Biochemist: How does the starting nanobody sit on the CobW C-terminal domain of the Escherichia coli zinc chaperone YjiA?

Target: ISSIVVELDYPVDISEVSRVMENLLLESADKLLRYKGMLWIDGEPNRLLFQGVQRLYSADWDRPWGDEKPHSTMVFIGIQLPEEEIRAAFAG

Starting nanobody: EVQLLESGGGEVQPGGSLRLSCAASGFSFRVAIVSWYRQAPGKQREWVSTIGLFGSPRYAESVKGRFTISRDNAKNTLYLQMSSLRAEDTAVYYCAKLLVVNIDDNEPVSEADYWGQGTLVTVKP

The predicted pose of the binder on its target:
Amino acid sequence: ISSIVVELDYPVDISEVSRVMENLLLESADKLLRYKGMLWIDGEPNRLLFQGVQRLYSADWDRPWGDEKPHSTMVFIGIQLPEEEIRAAFAG
Amino acid sequence: EVQLLESGGGEVQPGGSLRLSCAASGFSFRVAIVSWYRQAPGKQREWVSTIGLFGSPRYAESVKGRFTISRDNAKNTLYLQMSSLRAEDTAVYYCAKLLVVNIDDNEPVSEADYWGQGTLVTVKP
């Protein structure tokens, strides 16, 4: 069992996140035991949260950034995860 | 507050088409997991279609190929384009905001968080 933490210090595009997560889930869901993300989405004042277990996920907006410095953090926990592919998929 | 307001229902002949709309407010529509359901007279409410955050739209087998779900994020509006309508499509159609979905399944995993008021579609001979 391994864990991967991805941190990004730039705003991300929601359409890109959607595409990356769909590909990851369709290809590796059996290896993804748990995942969770808090995202800084371009053009949005609120934090986007998503979390899931294998193929099940939920997402919703969280509180606004307010005076906090925005950033994104994603955690993937699983078995023999493709770390470089995951990190490259979120490379800006 | 979350609001979902359906419109576009009416009477139509078999084989006809209708486009349903659901105006959404009170939440960030762009990332929401939104869905259509329907309830025929005397039957339980059944899932029709979902657009989630991740991936392509999903459809119940009974409507696949005839119905198309879409959304316009600029207008905060969810649509259901219905074509090749049949008598068994007669139902009150509801818009819903969901909490948890399975990316593979054509059905939502959990109950809808919020529901609209519904719009009636009647397909007549």

Structural biologist: Every structure and binding outcome here is a computer prediction, not a measurement. The binder's CDR3 pairs backbone to backbone with target Arg55 and Tyr57. In CDR2, Leu53 and Phe54 cover a hydrophobic patch spanning target helix and strands, while CDR1 rests against target Trp61.

Biochemist: What does D104Y do in CDR3?

Structural biologist: The mutant is inferior by the score to the reference, our best design so far. Binder Asp104 forms a salt bridge with target Arg55, which tyrosine cannot keep. With no reliable placement for the mutant, the cause stays uncertain.

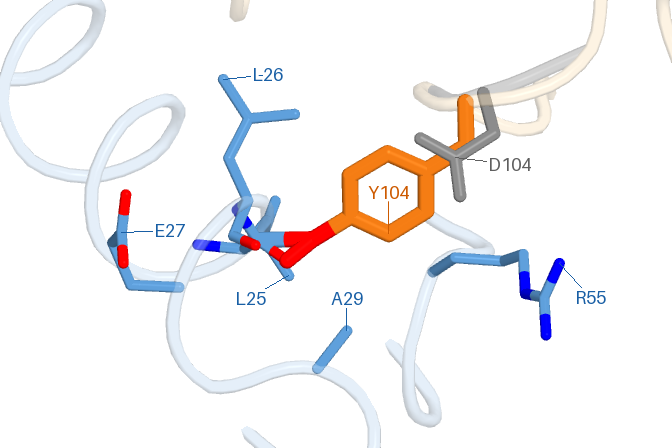
D104Y near target Leu26 and Arg55, with the old side chain gray, the new one orange and target residues blue. These views use one predicted model apiece and draw its polar contacts as dashes; only those that persist from model to model count as bonds in the text.

Biochemist: And F54M+L99D+D104E?

Structural biologist: Inferior by the score, with no dependable pose. In the reference, binder Phe54 nestles against target Met21, Leu25, Phe50 and Tyr57, and binder Leu99 grazes the strand. Losing the ring or adding charge there might hurt; Glu104 at least stays acidic.

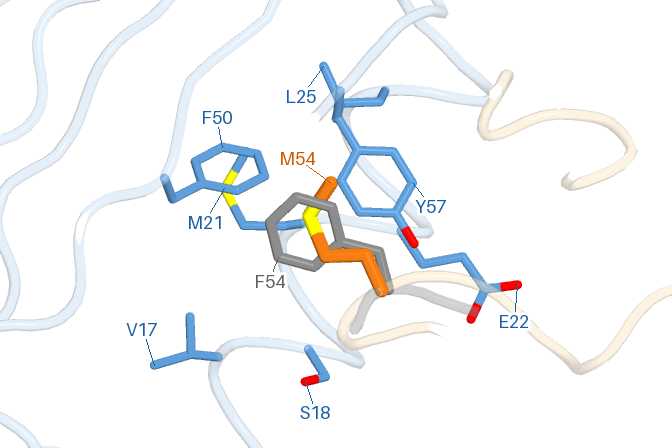
F54M among target Met21, Leu25, Phe50 and Tyr57.

Biochemist: What about R30S+D104G?

Structural biologist: The score is essentially level, so the reference stays. Salt bridges to target Glu44 and Arg55 disappear, while binder Ser30 and Ser28 gain hydrogen bonds to target Trp61 and Asp60, respectively, perhaps compensating.

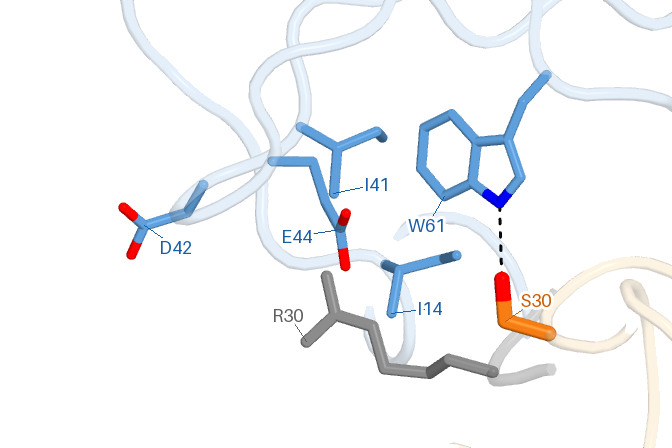
R30S near target Glu44 and Trp61.

Biochemist: How does N102I fare in CDR3?

Structural biologist: By the score, it is inferior. Binder Asn102 lies against target Leu56. Isoleucine might seem a natural partner for leucine, but the mutant cannot be placed confidently, leaving the result unexplained.

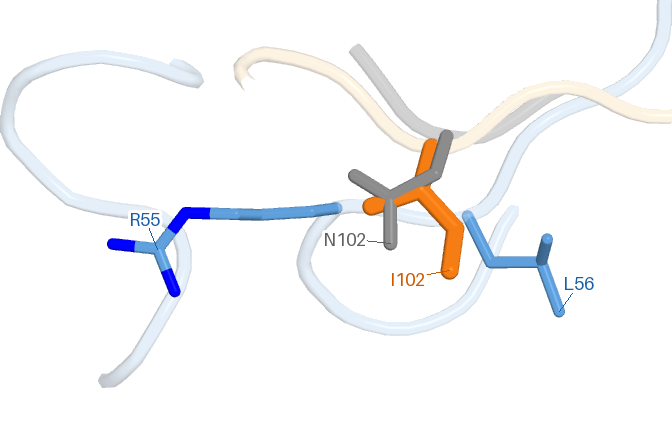
N102I beside target Arg55 and Leu56.

Biochemist: And I33T+L53Y, across CDR1 and CDR2?

Structural biologist: That pair is inferior by the score, and its pose is uncertain. Binder Leu53 normally touches target Ile14 and Ala59, where tyrosine may be too large. Threonine also makes the lightly contacting position 33 more polar, so either could be responsible.

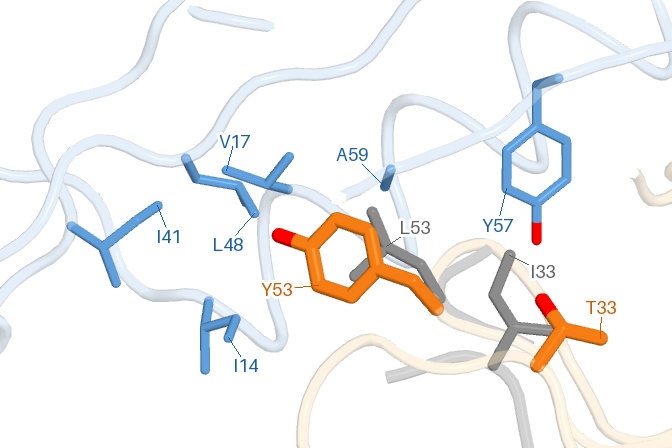
I33T+L53Y near target Ile14, Tyr57 and Ala59.

Biochemist: What comes of V31I+F54A+G55Y?

Structural biologist: It scores as inferior, without a trustworthy pose. It removes binder Phe54's ring, enlarges binder Val31 against target Ile14, Leu48 and Trp61, and adds bulk near target Ser18 and Glu22. Lost packing and crowding are both plausible.

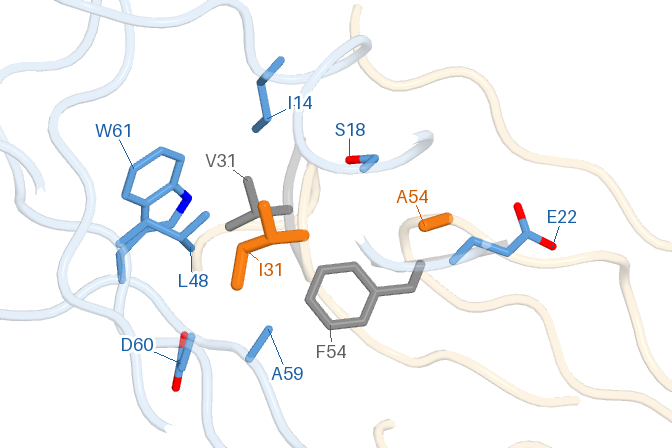
V31I+F54A near target Ile14, Ser18, Leu48 and Trp61.

Biochemist: And I103L+D104Y?

Structural biologist: Also inferior by the score, with no reliable placement. Binder Ile103 fits against target Glu22, Leu25, Arg55 and Tyr57. Leucine branches differently, but D104Y is unfavorable alone, so we cannot blame leucine.

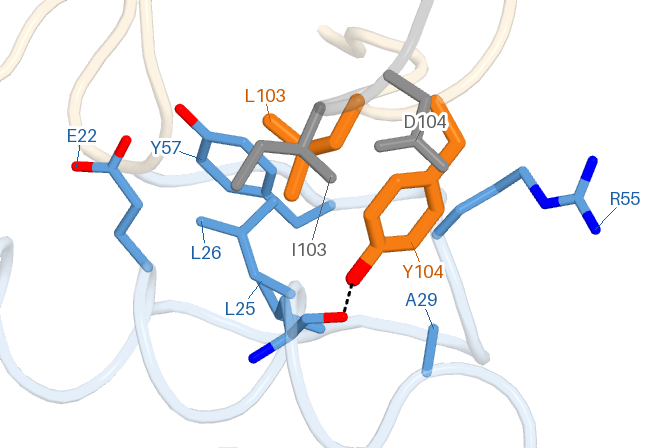
I103L+D104Y near target Glu22, Leu25, Arg55 and Tyr57.

Biochemist: What does V101I do in CDR3?

Structural biologist: It roughly ties the reference. Like valine, isoleucine leans on target Tyr57 and keeps the backbone hydrogen bond to it, so the extra carbon appears to add little.

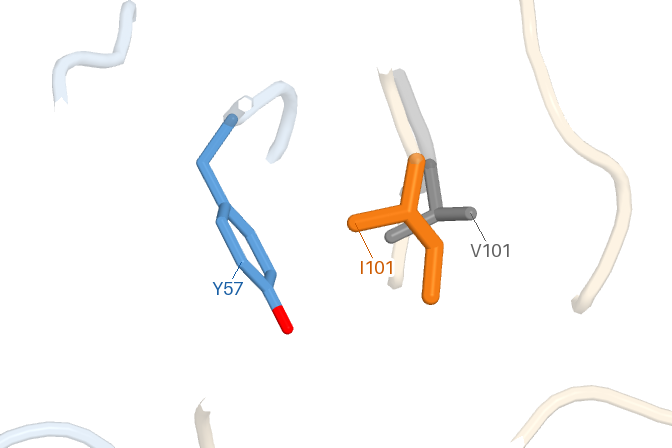
V101I beside target Tyr57.

Biochemist: How about S28W+V100W+D104E?

Structural biologist: The score hardly moves. Binder Trp28 spreads over target Glu44, Asn46, Leu48 and Trp61, binder Trp100 covers the strand around target Tyr57, and binder Glu104 keeps the salt bridge. Binder Arg30 and Val31 lose some packing, possibly offsetting the gains.

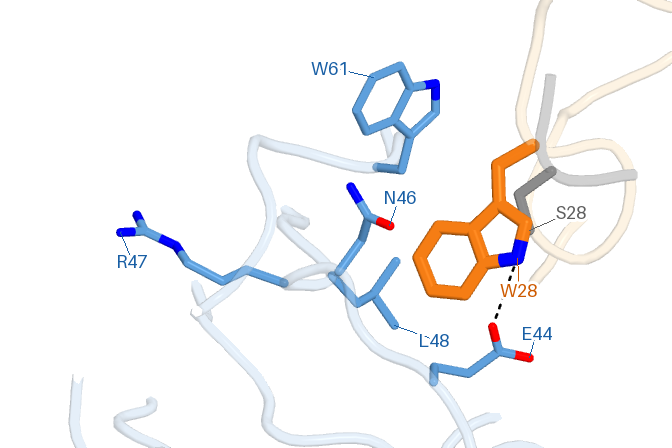
S28W near target Glu44, Asn46, Leu48 and Trp61.

Biochemist: And V101G?

Structural biologist: This mutant is superior by the score and becomes the reference. Glycine gives up packing against target Tyr57 but keeps the backbone bond, and binder Ser56 gains a hydrogen bond to target Glu22. That gain also appears with V101I, so the benefit may instead come from glycine's backbone freedom.

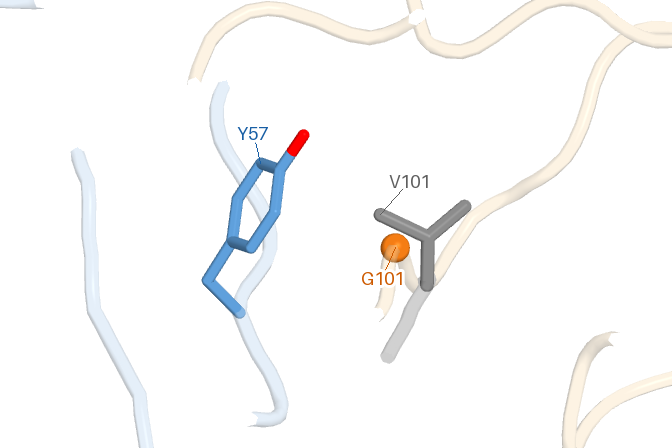
V101G beside target Tyr57.

Biochemist: On that background, what about G52Q+I103V+N106P?

Structural biologist: It comes out about even and is not kept. Binder Gln52 adds a hydrogen bond to target Tyr57, and binder Val103 touches that tyrosine, but binder Ile33 loses its packing there. Position 106 makes no lasting contact either way.

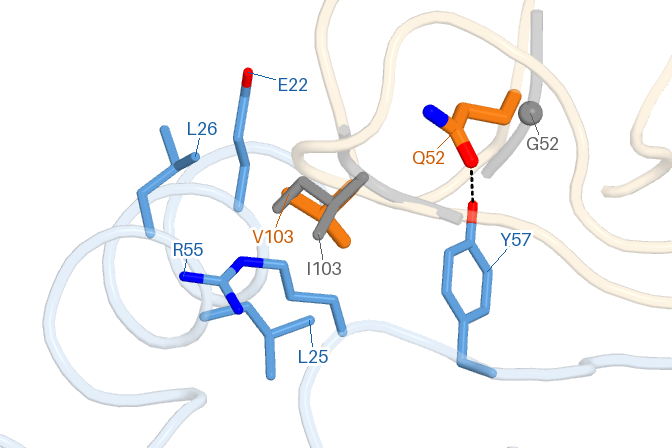
G52Q+I103V near target Leu25, Arg55 and Tyr57.

Biochemist: And V100W alone?

Structural biologist: No real change in score, so the reference stands. Where valine only brushes the surface, tryptophan covers target Gln51, Leu56, Tyr57 and Ser58. Some CDR1 packing slips, however, which may cancel the benefit.

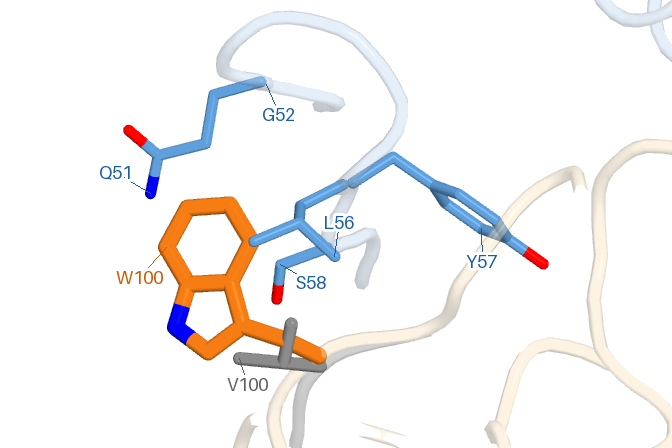
V100W near target Gln51, Leu56, Tyr57 and Ser58.

Biochemist: What happens with G55F+D105G+E107P?

Structural biologist: The score marks it inferior. Binder Phe55 reaches target Leu25, Leu26 and Tyr57, but binder Phe54 loses its backbone bond to that tyrosine, suggesting the new ring displaces CDR2. Positions 105 and 107 have no steady contacts, though their swaps could reshape CDR3.

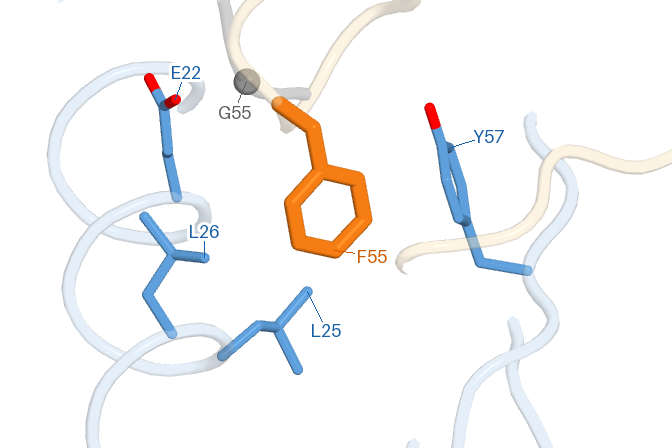
G55F near target Leu25, Leu26 and Tyr57.

Biochemist: And G55N+I103V?

Structural biologist: Superior by the score, and both swaps carry forward. Binder Asn55 rests on target Tyr57 and hydrogen-bonds to it, where glycine only skimmed the helix. Binder Val103 shifts packing from target Arg55 to Tyr57 while keeping its backbone bond. The earlier tie involving I103V hints that asparagine matters, but neither swap is isolated.

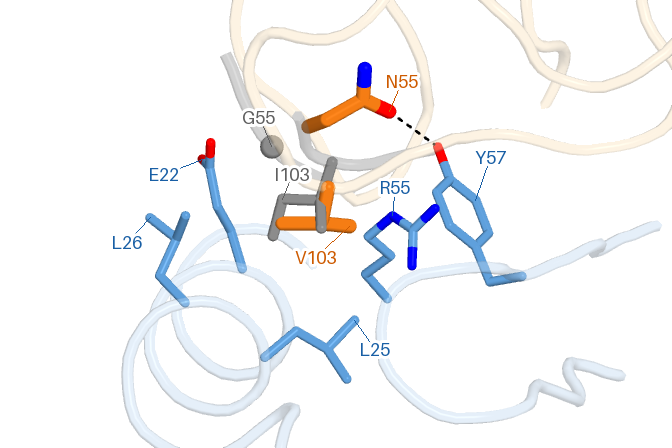
G55N+I103V near target Glu22, Arg55 and Tyr57.

Biochemist: What about L53A+V103I?

Structural biologist: Against the new reference, it is inferior by the score. Binder Ala53 no longer reaches target Ile14, and binder Ile103 moves its packing back from target Tyr57 to Arg55. Binder Phe54, Asn55 and Ser56 all lose hydrogen bonding, so either swap may unsettle CDR2.

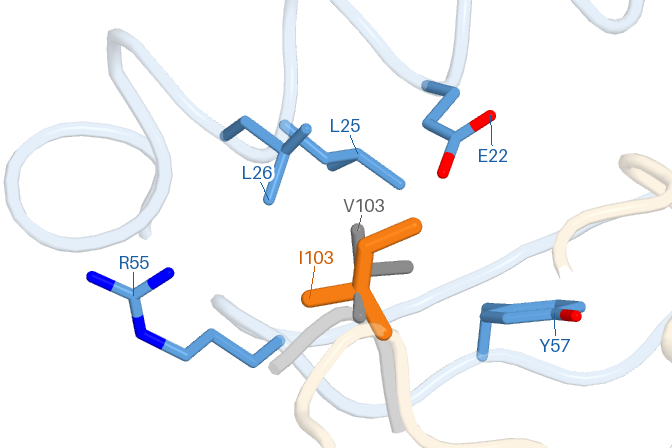
V103I near target Leu25, Arg55 and Tyr57.

Biochemist: And R30S+D104G+V109D?

Structural biologist: It proves superior by the score and becomes the reference. The salt bridges again give way to hydrogen bonds from binder Ser30 and Ser28 to target Trp61 and Asp60. Binder Asp109 touches target Leu56, as valine did. R30S+D104G merely tied earlier, so V109D or the changed background may matter; the contacts don't say which.

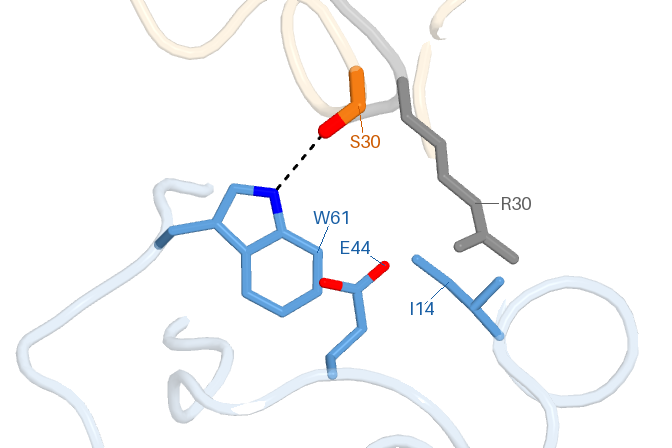
R30S near target Ile14, Glu44 and Trp61.

Biochemist: Which design is best overall?

Structural biologist: The one carrying R30S+G55N+V101G+I103V+D104G+V109D. By the score it is far superior to the start, and its interface is confidently predicted.

Final nanobody: EVQLLESGGGEVQPGGSLRLSCAASGFSFSVAIVSWYRQAPGKQREWVSTIGLFNSPRYAESVKGRFTISRDNAKNTLYLQMSSLRAEDTAVYYCAKLLVGNVGDNEPDSEADYWGQGTLVTVKP

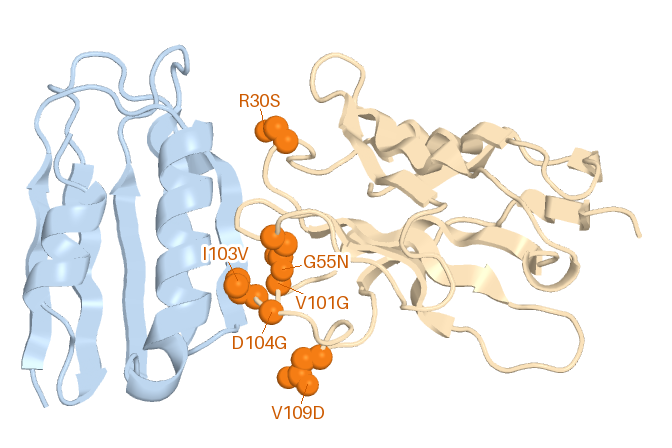
The final complex, with the target pale blue, the binder pale orange and side chains that differ from the start as orange spheres.

Biochemist: So what does this target want from a binder?

Structural biologist: The predictions favor surrounding target Tyr57 while preserving backbone hydrogen bonds. In CDR3, that means glycine at 101 pairing with that tyrosine, and a compact hydrophobe such as valine at 103, bonding to target Arg55's backbone and touching target Leu25 and Leu26.

In CDR2, they favor hydrophobic Leu53 against target Ile14, aromatic Phe54 against target Met21 and Phe50, and small polar side chains at 55 and 56 for target Tyr57 and Glu22. In CDR1, serines at 28 and 30, together with Val31, suit target Asp60 and Trp61. The starting salt bridges appear dispensable.

They disfavor binder Tyr104 and Ile102. Less certainly, because those swaps come in combinations, they discourage replacing Leu53 or Phe54, or putting an aromatic ring at 55. Tryptophans at 28 and 100 cover more of the target without improving predicted binding.